# Mutating a minibinder against a Lachnospiraceae DUF1284 protein

The target was a DUF1284 domain-containing protein from Lachnospiraceae.

Target sequence: MADKFRGHHIVCTSLYEGKGYSGAFCENMTAVVERLRKDPDEELLLVAEPDMICANCPNRTETNECVHNHNRVVNKDRRVIEFFGLEENRVYTYREMCRHARAAMNMDFFMENCGKCDWRKQGLCKYEDLLAQLDRCIEKE

Starting binder: NNYSKEERIDIFWREIREVAKELGYSPKEAIKKIDKNYARLRILMRAFRNGEISEDELRRILREILKQ

Backbone model:
Amino acid sequence: MADKFRGHHIVCTSLYEGKGYSGAFCENMTAVVERLRKDPDEELLLVAEPDMICANCPNRTETNECVHNHNRVVNKDRRVIEFFGLEENRVYTYREMCRHARAAMNMDFFMENCGKCDWRKQGLCKYEDLLAQLDRCIEKE
Amino acid sequence: NNYSKEERIDIFWREIREVAKELGYSPKEAIKKIDKNYARLRILMRAFRNGEISEDELRRILREILKQ
Repeated sequence: MADKFRGHHIVCTSLYEGKGYSGAFCENMTAVVERLRKDPDEELLLVAEPDMICANCPNRTETNECVHNHNRVVNKDRRVIEFFGLEENRVYTYREMCRHARAAMNMDFFMENCGKCDWRKQGLCKYEDLLAQLDRCIEKE
Repeated sequence: NNYSKEERIDIFWREIREVAKELGYSPKEAIKKIDKNYARLRILMRAFRNGEISEDELRRILREILKQ
């Protein structure tokens, strides 16, 4: 069964450079990112709900919902999924999702979506770094 | 041409979008065409990245590929 992977995490995992949050969340994020970058042909179920990265997030409720504005995060997932030409509740490889992101990505979309990620407040987000990481994932042999 | 390999990759993706628009594809239609033809597009991208073809030749070949 393919692990769940939510739409806006396509961008977050591509921008992740090993810092941004502390404790168990950062360890989980690092482990997921390293796994997907090592084998981008891993299949994932694309969703608009909490996923494997959310599993150790301190903001997750007992009912597996984000304690932050739940609808805002779900709407972000759906906006990303739609913009990248993907379909919710479909299985894709991580490589395929990155290719869709690279084909669609532009500065306007980047600027609209990068200002709302909490870990980005620590200065870890760069448009050029995003494009380079997407390219590395797409071209990985 | 003074472009780095990274800059040539960015030009490649820009030219795909421009050619797809020229051919009348919506953004979603363009993504589907890219998926359908990705094997050929990957070869073309590597050739352009390495400086083996010009921007004009890139656009010409992109038009042929994206019509498929």

The structures and effects on binding described here are a model's predictions, and none was measured.

## Round 1: D35N

With D35N, predicted binding was much weaker. Asp35, on the binder's second helix, had formed a salt bridge with the target's Arg99, and it lay against and hydrogen-bonded to the target's His100. The variant could not be placed reliably on the target. Asparagine is nearly the same shape as aspartate but uncharged, so the negative charge was probably what mattered. The starting binder was kept.

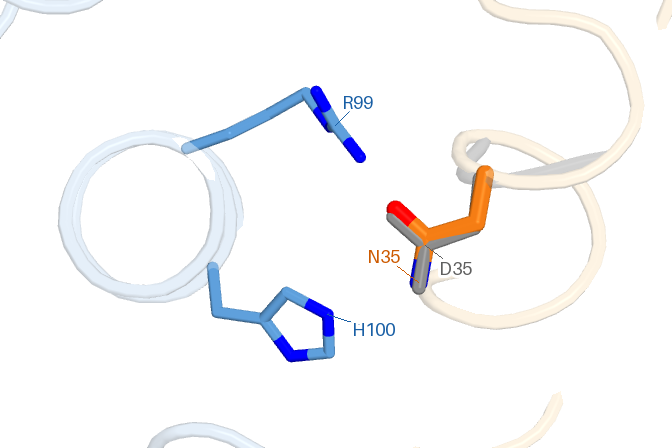
D35N beside the target's Arg99 and His100, with the old side chain in gray, the new one in orange and target residues in blue. These views use one predicted model apiece and draw its polar contacts as dashes; the text counts only contacts that most of the models share.

## Round 2: Y38A and R42A

The mutations Y38A and R42A left the ranking about the same and were not retained. The binder's Tyr38 had rested on the target's Arg99 and hydrogen-bonded to its Glu139, whereas Arg42 only grazed the surface. Ala38 still reached Arg99, now joined by the binder's Ile34, but the hydrogen bond disappeared, as did the salt bridges of the binder's Arg46. Neither large side chain appeared essential.

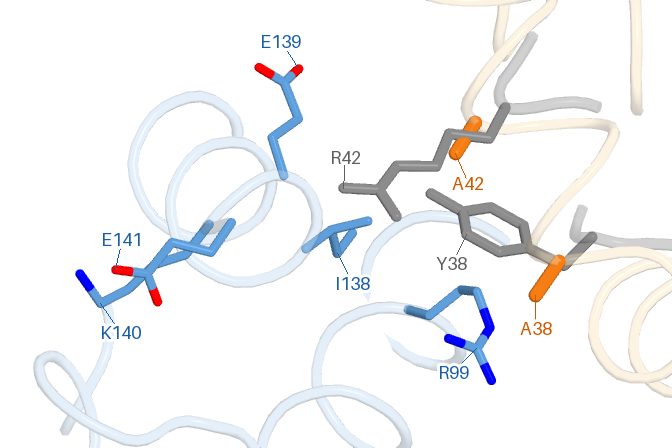
Y38A and R42A with the target's Arg99 and Ile138 to Glu141.

## Round 3: M45I

M45I made no appreciable difference to predicted affinity and was set aside. Isoleucine lay against the target's Glu139 as methionine had, although the binder's Tyr38 lost its hydrogen bond to that residue. Either nonpolar side chain could apparently cover the glutamate, and neither could pair with its charge.

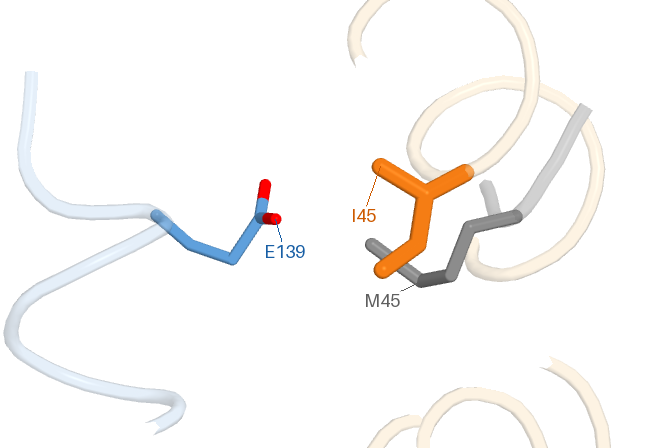
M45I next to the target's Glu139.

## Round 4: D10Q

The D10Q variant ranked higher and became the best design so far. Asp10, on the binder's first helix, had made a salt bridge with the target's Arg102, but it also sat close to the target's Asp135, a like charge. Neutral glutamine only brushed both, and the binder's Asp35 lost its close fit against the target's His100. Relief from repulsion seems to have been worth more than the salt bridge.

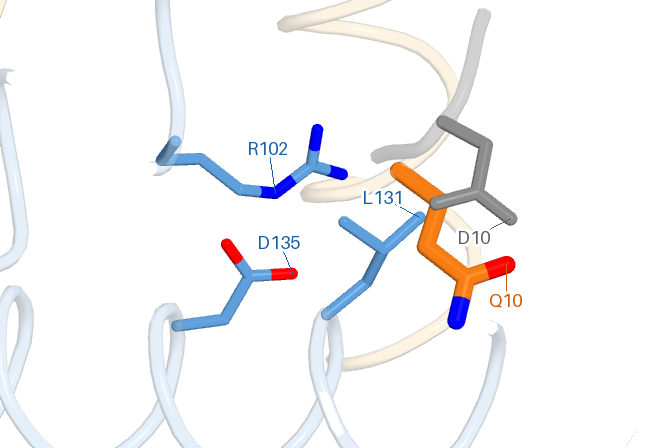
D10Q among the target's Arg102, Leu131 and Asp135.

## Round 5: R42Y and M45R

When R42Y and M45R were combined, computed binding went down sharply, and both were discarded. The binder's Arg42 had been near a like charge, the target's Arg95, and Met45 had touched the target's Glu139. Removing a repulsion and offering the glutamate a positive partner looked favorable on paper, yet no dependable complex emerged. The earlier contacts did not explain why.

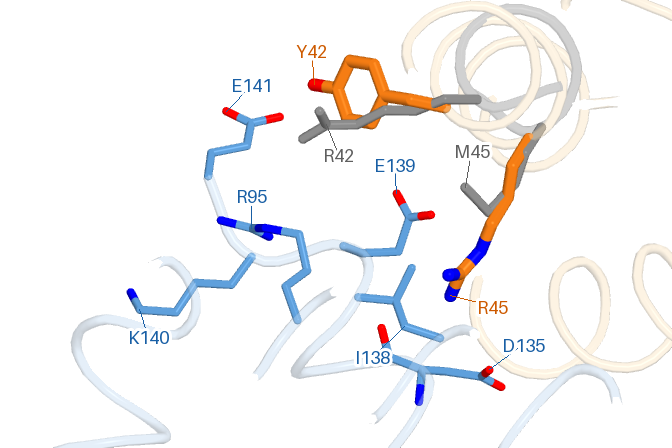
R42Y and M45R with target residues including Arg95, Ile138 and Glu139.

## Round 6: Y38E

Y38E ranked level with the best design so far and was not adopted. Glutamate leaned on the target's Arg99 just as tyrosine had, without forming a salt bridge despite the opposite charges. As in round 2, this contact did not seem to need an aromatic ring.

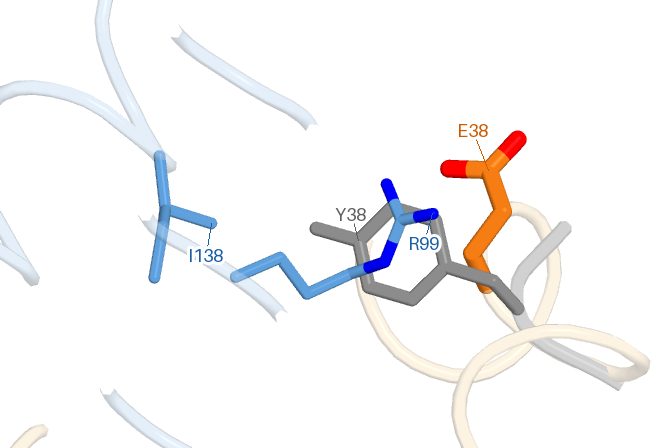
Y38E near the target's Arg99 and Ile138.

## Round 7: Q10W and W13Y

Predicted affinity fell steeply with Q10W and W13Y, so the pair was dropped. The binder's Trp13 had lain across the target's Arg102 and Ala103, while Gln10 made only glancing contact. The variant's position on the target was uncertain. Tyrosine may have covered that patch less well, or a bulky tryptophan at position 10 may have crowded it; the round could not separate these effects.

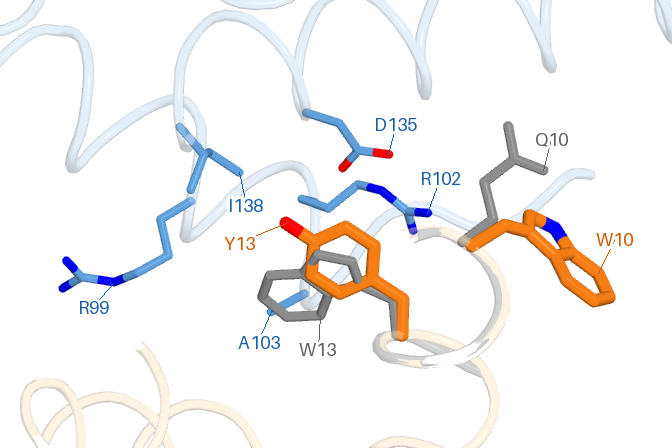
Q10W and W13Y with target residues including Arg102, Ala103 and Asp135.

## Round 8: I34A

The single mutation I34A ranked far worse and was rejected. The binder's Ile34 had only skimmed the target's Ala103, yet shortening it left no well-defined binding arrangement. So light a contact hardly accounted for the loss. Isoleucine may instead have supported neighboring side chains or the packing between the binder's helices.

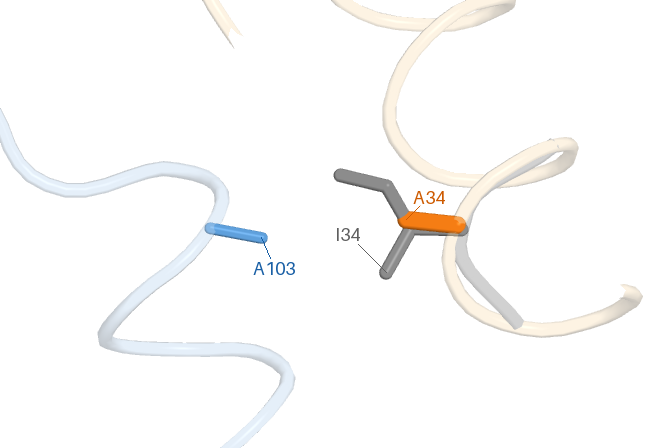
I34A opposite the target's Ala103.

## Round 9: R17Q and M45H

Together, R17Q and M45H made predicted binding far weaker, and neither was kept. The binder's Arg17 had sat near the target's Arg102, so glutamine removed a possible repulsion, while histidine replaced the flexible methionine lying on the target's Glu139. The model could not settle on a complex, and the loss could not be assigned to either mutation.

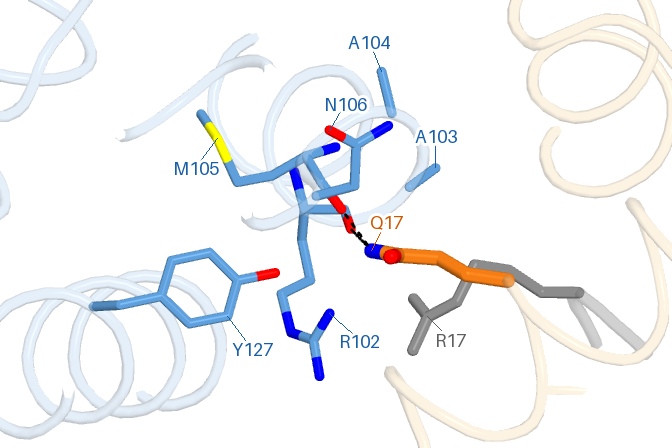
R17Q with target residues including Arg102, Ala103 and Met105.

## Round 10: I9V and Q10N

With I9V and Q10N, predicted affinity rose, giving a new best design so far. The binder's Ile9 had pressed against the target's Asp135, which the smaller valine only brushed. Asn10 hydrogen-bonded to the target's Arg102, where glutamine had made little contact. On the binder's second helix, Ile31 gained contact with the target's Phe84, and Asp35 nestled against His100 again.

Asparagine plausibly offered aspartate's reach toward Arg102 without a charge to repel Asp135, though valine's share of the gain was unknown.

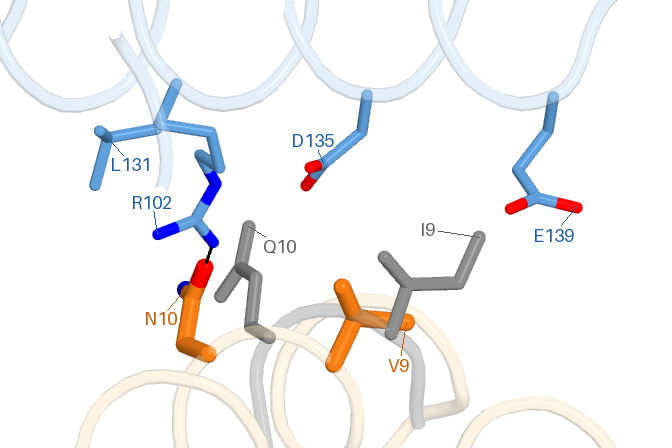
I9V and Q10N with target residues including Arg102, Leu131 and Asp135.

## Round 11: Y38D, M45N and R49H

The combination of Y38D, M45N and R49H ranked much lower and went no further. The binder's Tyr38 had contacted the target's Arg99, Met45 had lain on its Glu139, and Arg49 had just reached that glutamate. No credible placement remained. Aspartate and asparagine are short and poor at stabilizing helices, which may have hurt, but no single cause could be identified.

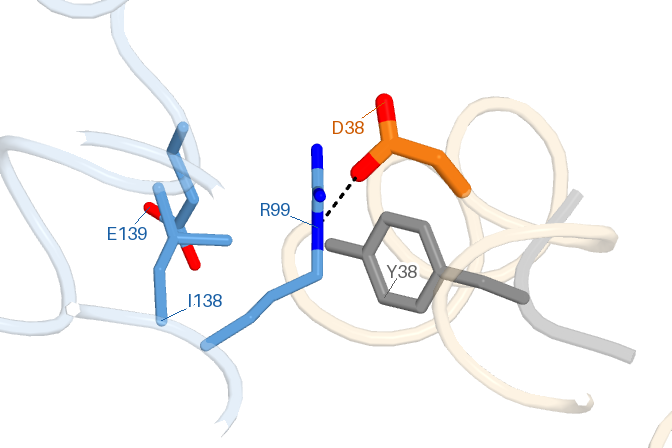
Y38D with the target's Arg99, Ile138 and Glu139.

## Round 12: I34E and R42T

Computed binding dropped a long way with I34E and R42T, and both were abandoned. The binder's Ile34 and Arg42 had only light contacts, with the target's Ala103 and Glu139 respectively, and the variant had no reliable binding mode. Since position 42 had accepted alanine in round 2 and position 34 had not in round 8, losing the isoleucine was the likelier cause.

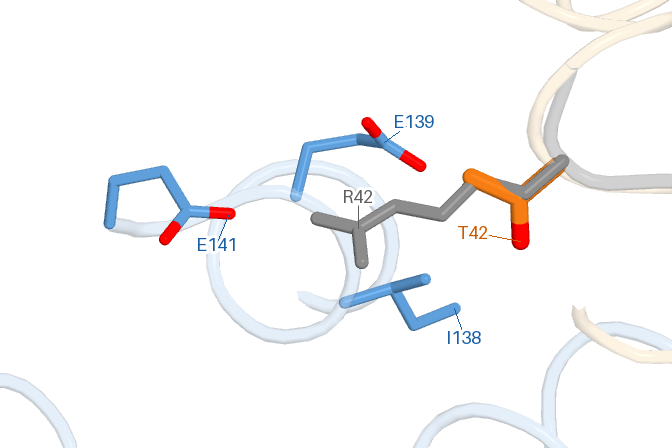
R42T near the target's Ile138, Glu139 and Glu141.

## Round 13: M45R

On its own, M45R ranked far below the best design so far and was not kept. Methionine had rested against the target's Glu139, a seemingly natural partner for arginine, but the variant could not be positioned with any certainty. The contacts offered no explanation. In this setting, an opposite charge nearby was not enough.

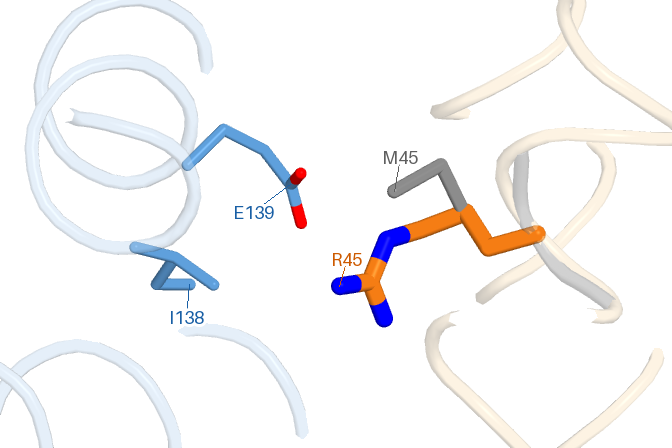
M45R beside the target's Ile138 and Glu139.

## Round 14: W13A, I31S and R46N

Predicted binding was much weaker after W13A, I31S and R46N, and all three were discarded. The binder's Trp13 had covered the target's Arg102 and Ala103, Ile31 had fitted against Phe84 and His100, and Arg46 had formed salt bridges with Glu139 and Glu141. Stripping nonpolar bulk and charge from three sites at once probably explains why no convincing complex was found, but their separate contributions were unresolved.

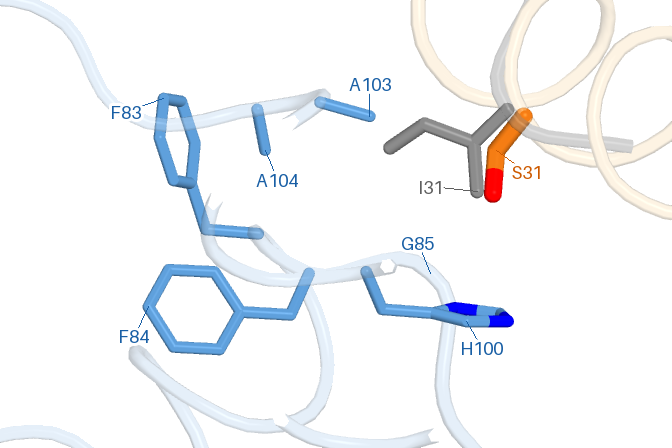
I31S with target residues including Phe84, His100 and Ala103.

## Round 15: I34F and R49N

The variant carrying I34F and R49N ranked far worse and was not taken forward. The binder's Ile34 and Arg49 had lain at the fringes of the target's Ala103 and Glu139 respectively, and the new complex was poorly defined. Phenylalanine preserved nonpolar character, so position 34 may also have required a particular size and shape, although R49N could have been responsible.

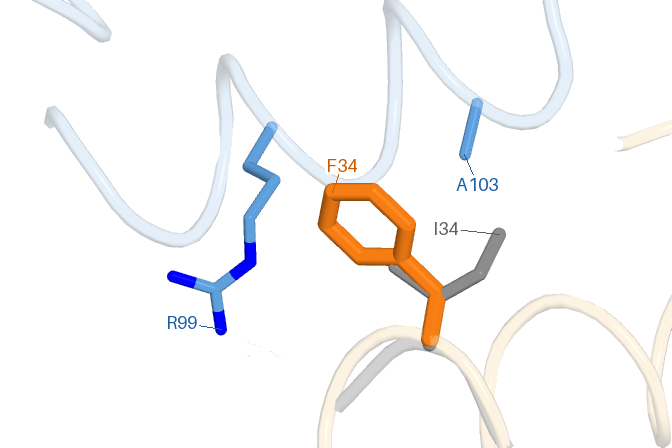
I34F facing the target's Arg99 and Ala103.

## Round 16: E6Q

E6Q raised predicted affinity, and this variant became the best design so far. Glu6, on the binder's first helix, had hovered by the target's Glu128 and Ala132. Glutamine settled against Ala132 and hydrogen-bonded to the target's Asp135. The binder's Val9 also closed onto Asp135 and its Lys28 onto the target's Glu82, while Ile31 lost contact with Phe84. As at position 10, exchanging an acid for an amide probably let the helix approach an acidic surface more comfortably.

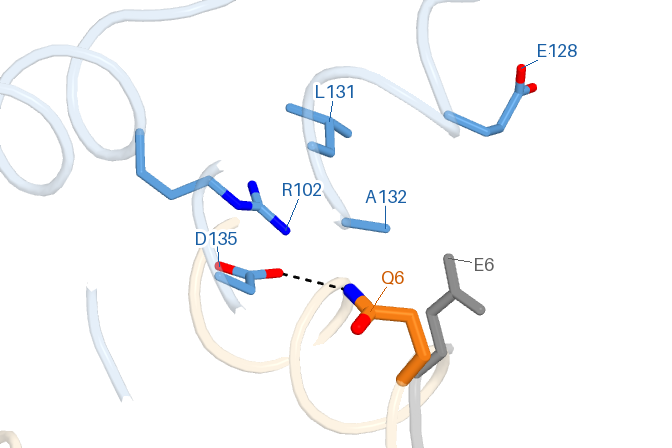
E6Q with target residues including Glu128, Ala132 and Asp135.

## Round 17: A30M, Y38E and M45R

With A30M, Y38E and M45R, computed binding went up, and all three were kept. The binder's Ala30 had made no consistent contact, whereas the longer methionine reached the target's Ala103. Glu38 maintained the contact with the target's Arg99, and Arg45 both lay against the target's Glu139 and formed a salt bridge with it.

Individually, Y38E had changed little and M45R had ranked far worse, both in designs that lacked Gln6. The added nonpolar contact from Met30, the balancing charge of Glu38 or the presence of Gln6 may have made arginine acceptable, but no variant isolated the cause.

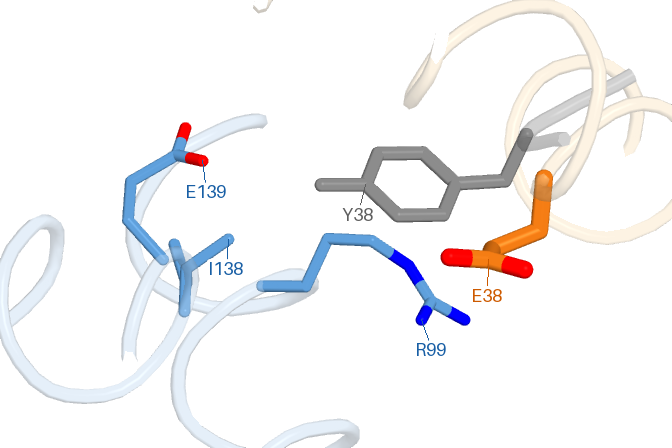
Y38E with the target's Arg99, Ile138 and Glu139.

## The resulting design

The best design overall came from round 17 and differed from the start by E6Q, I9V, D10N, A30M, Y38E and M45R. It ranked far higher than the starting binder, and its interface was predicted with confidence.

Final binder: NNYSKQERVNIFWREIREVAKELGYSPKEMIKKIDKNEARLRILRRAFRNGEISEDELRRILREILKQ

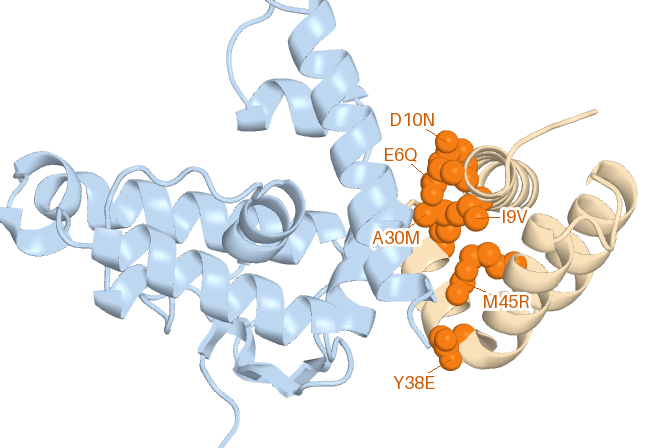
The whole final complex, with the target in pale blue, the binder in pale orange and side chains that differ from the start as orange spheres.

## What the target wants from a binder

The predictions favored an acidic side chain at binder position 35, paired with the target's Arg99 and His100. On the first helix they favored neutral amides, with Gln6 hydrogen-bonding to the target's Asp135 and Asn10 to its Arg102, and Val9 resting alongside. The same acid-to-amide exchange thus ranked better near the target's Asp135 and far worse opposite its Arg99.

The favored design covered the target's Arg99 to Ala103 with the binder's Trp13, Met30 and Ile31, though none was tested alone. Every variant that replaced the binder's Ile34 ranked far worse, despite its light contact. Position 38 was more forgiving, accepting tyrosine, alanine or glutamate.

At the edges, the modelled complex paired the binder's Lys28 with the target's Glu82, and its Arg45, Arg46 and Arg49 with the target's Glu139. Arginine was favored at position 45 only alongside other mutations, while methionine and isoleucine had served about equally there.

The predictions argued against placing acids near the target's Asp135, neutralizing the binder's Asp35, replacing its Ile34, or removing several established contacts at once.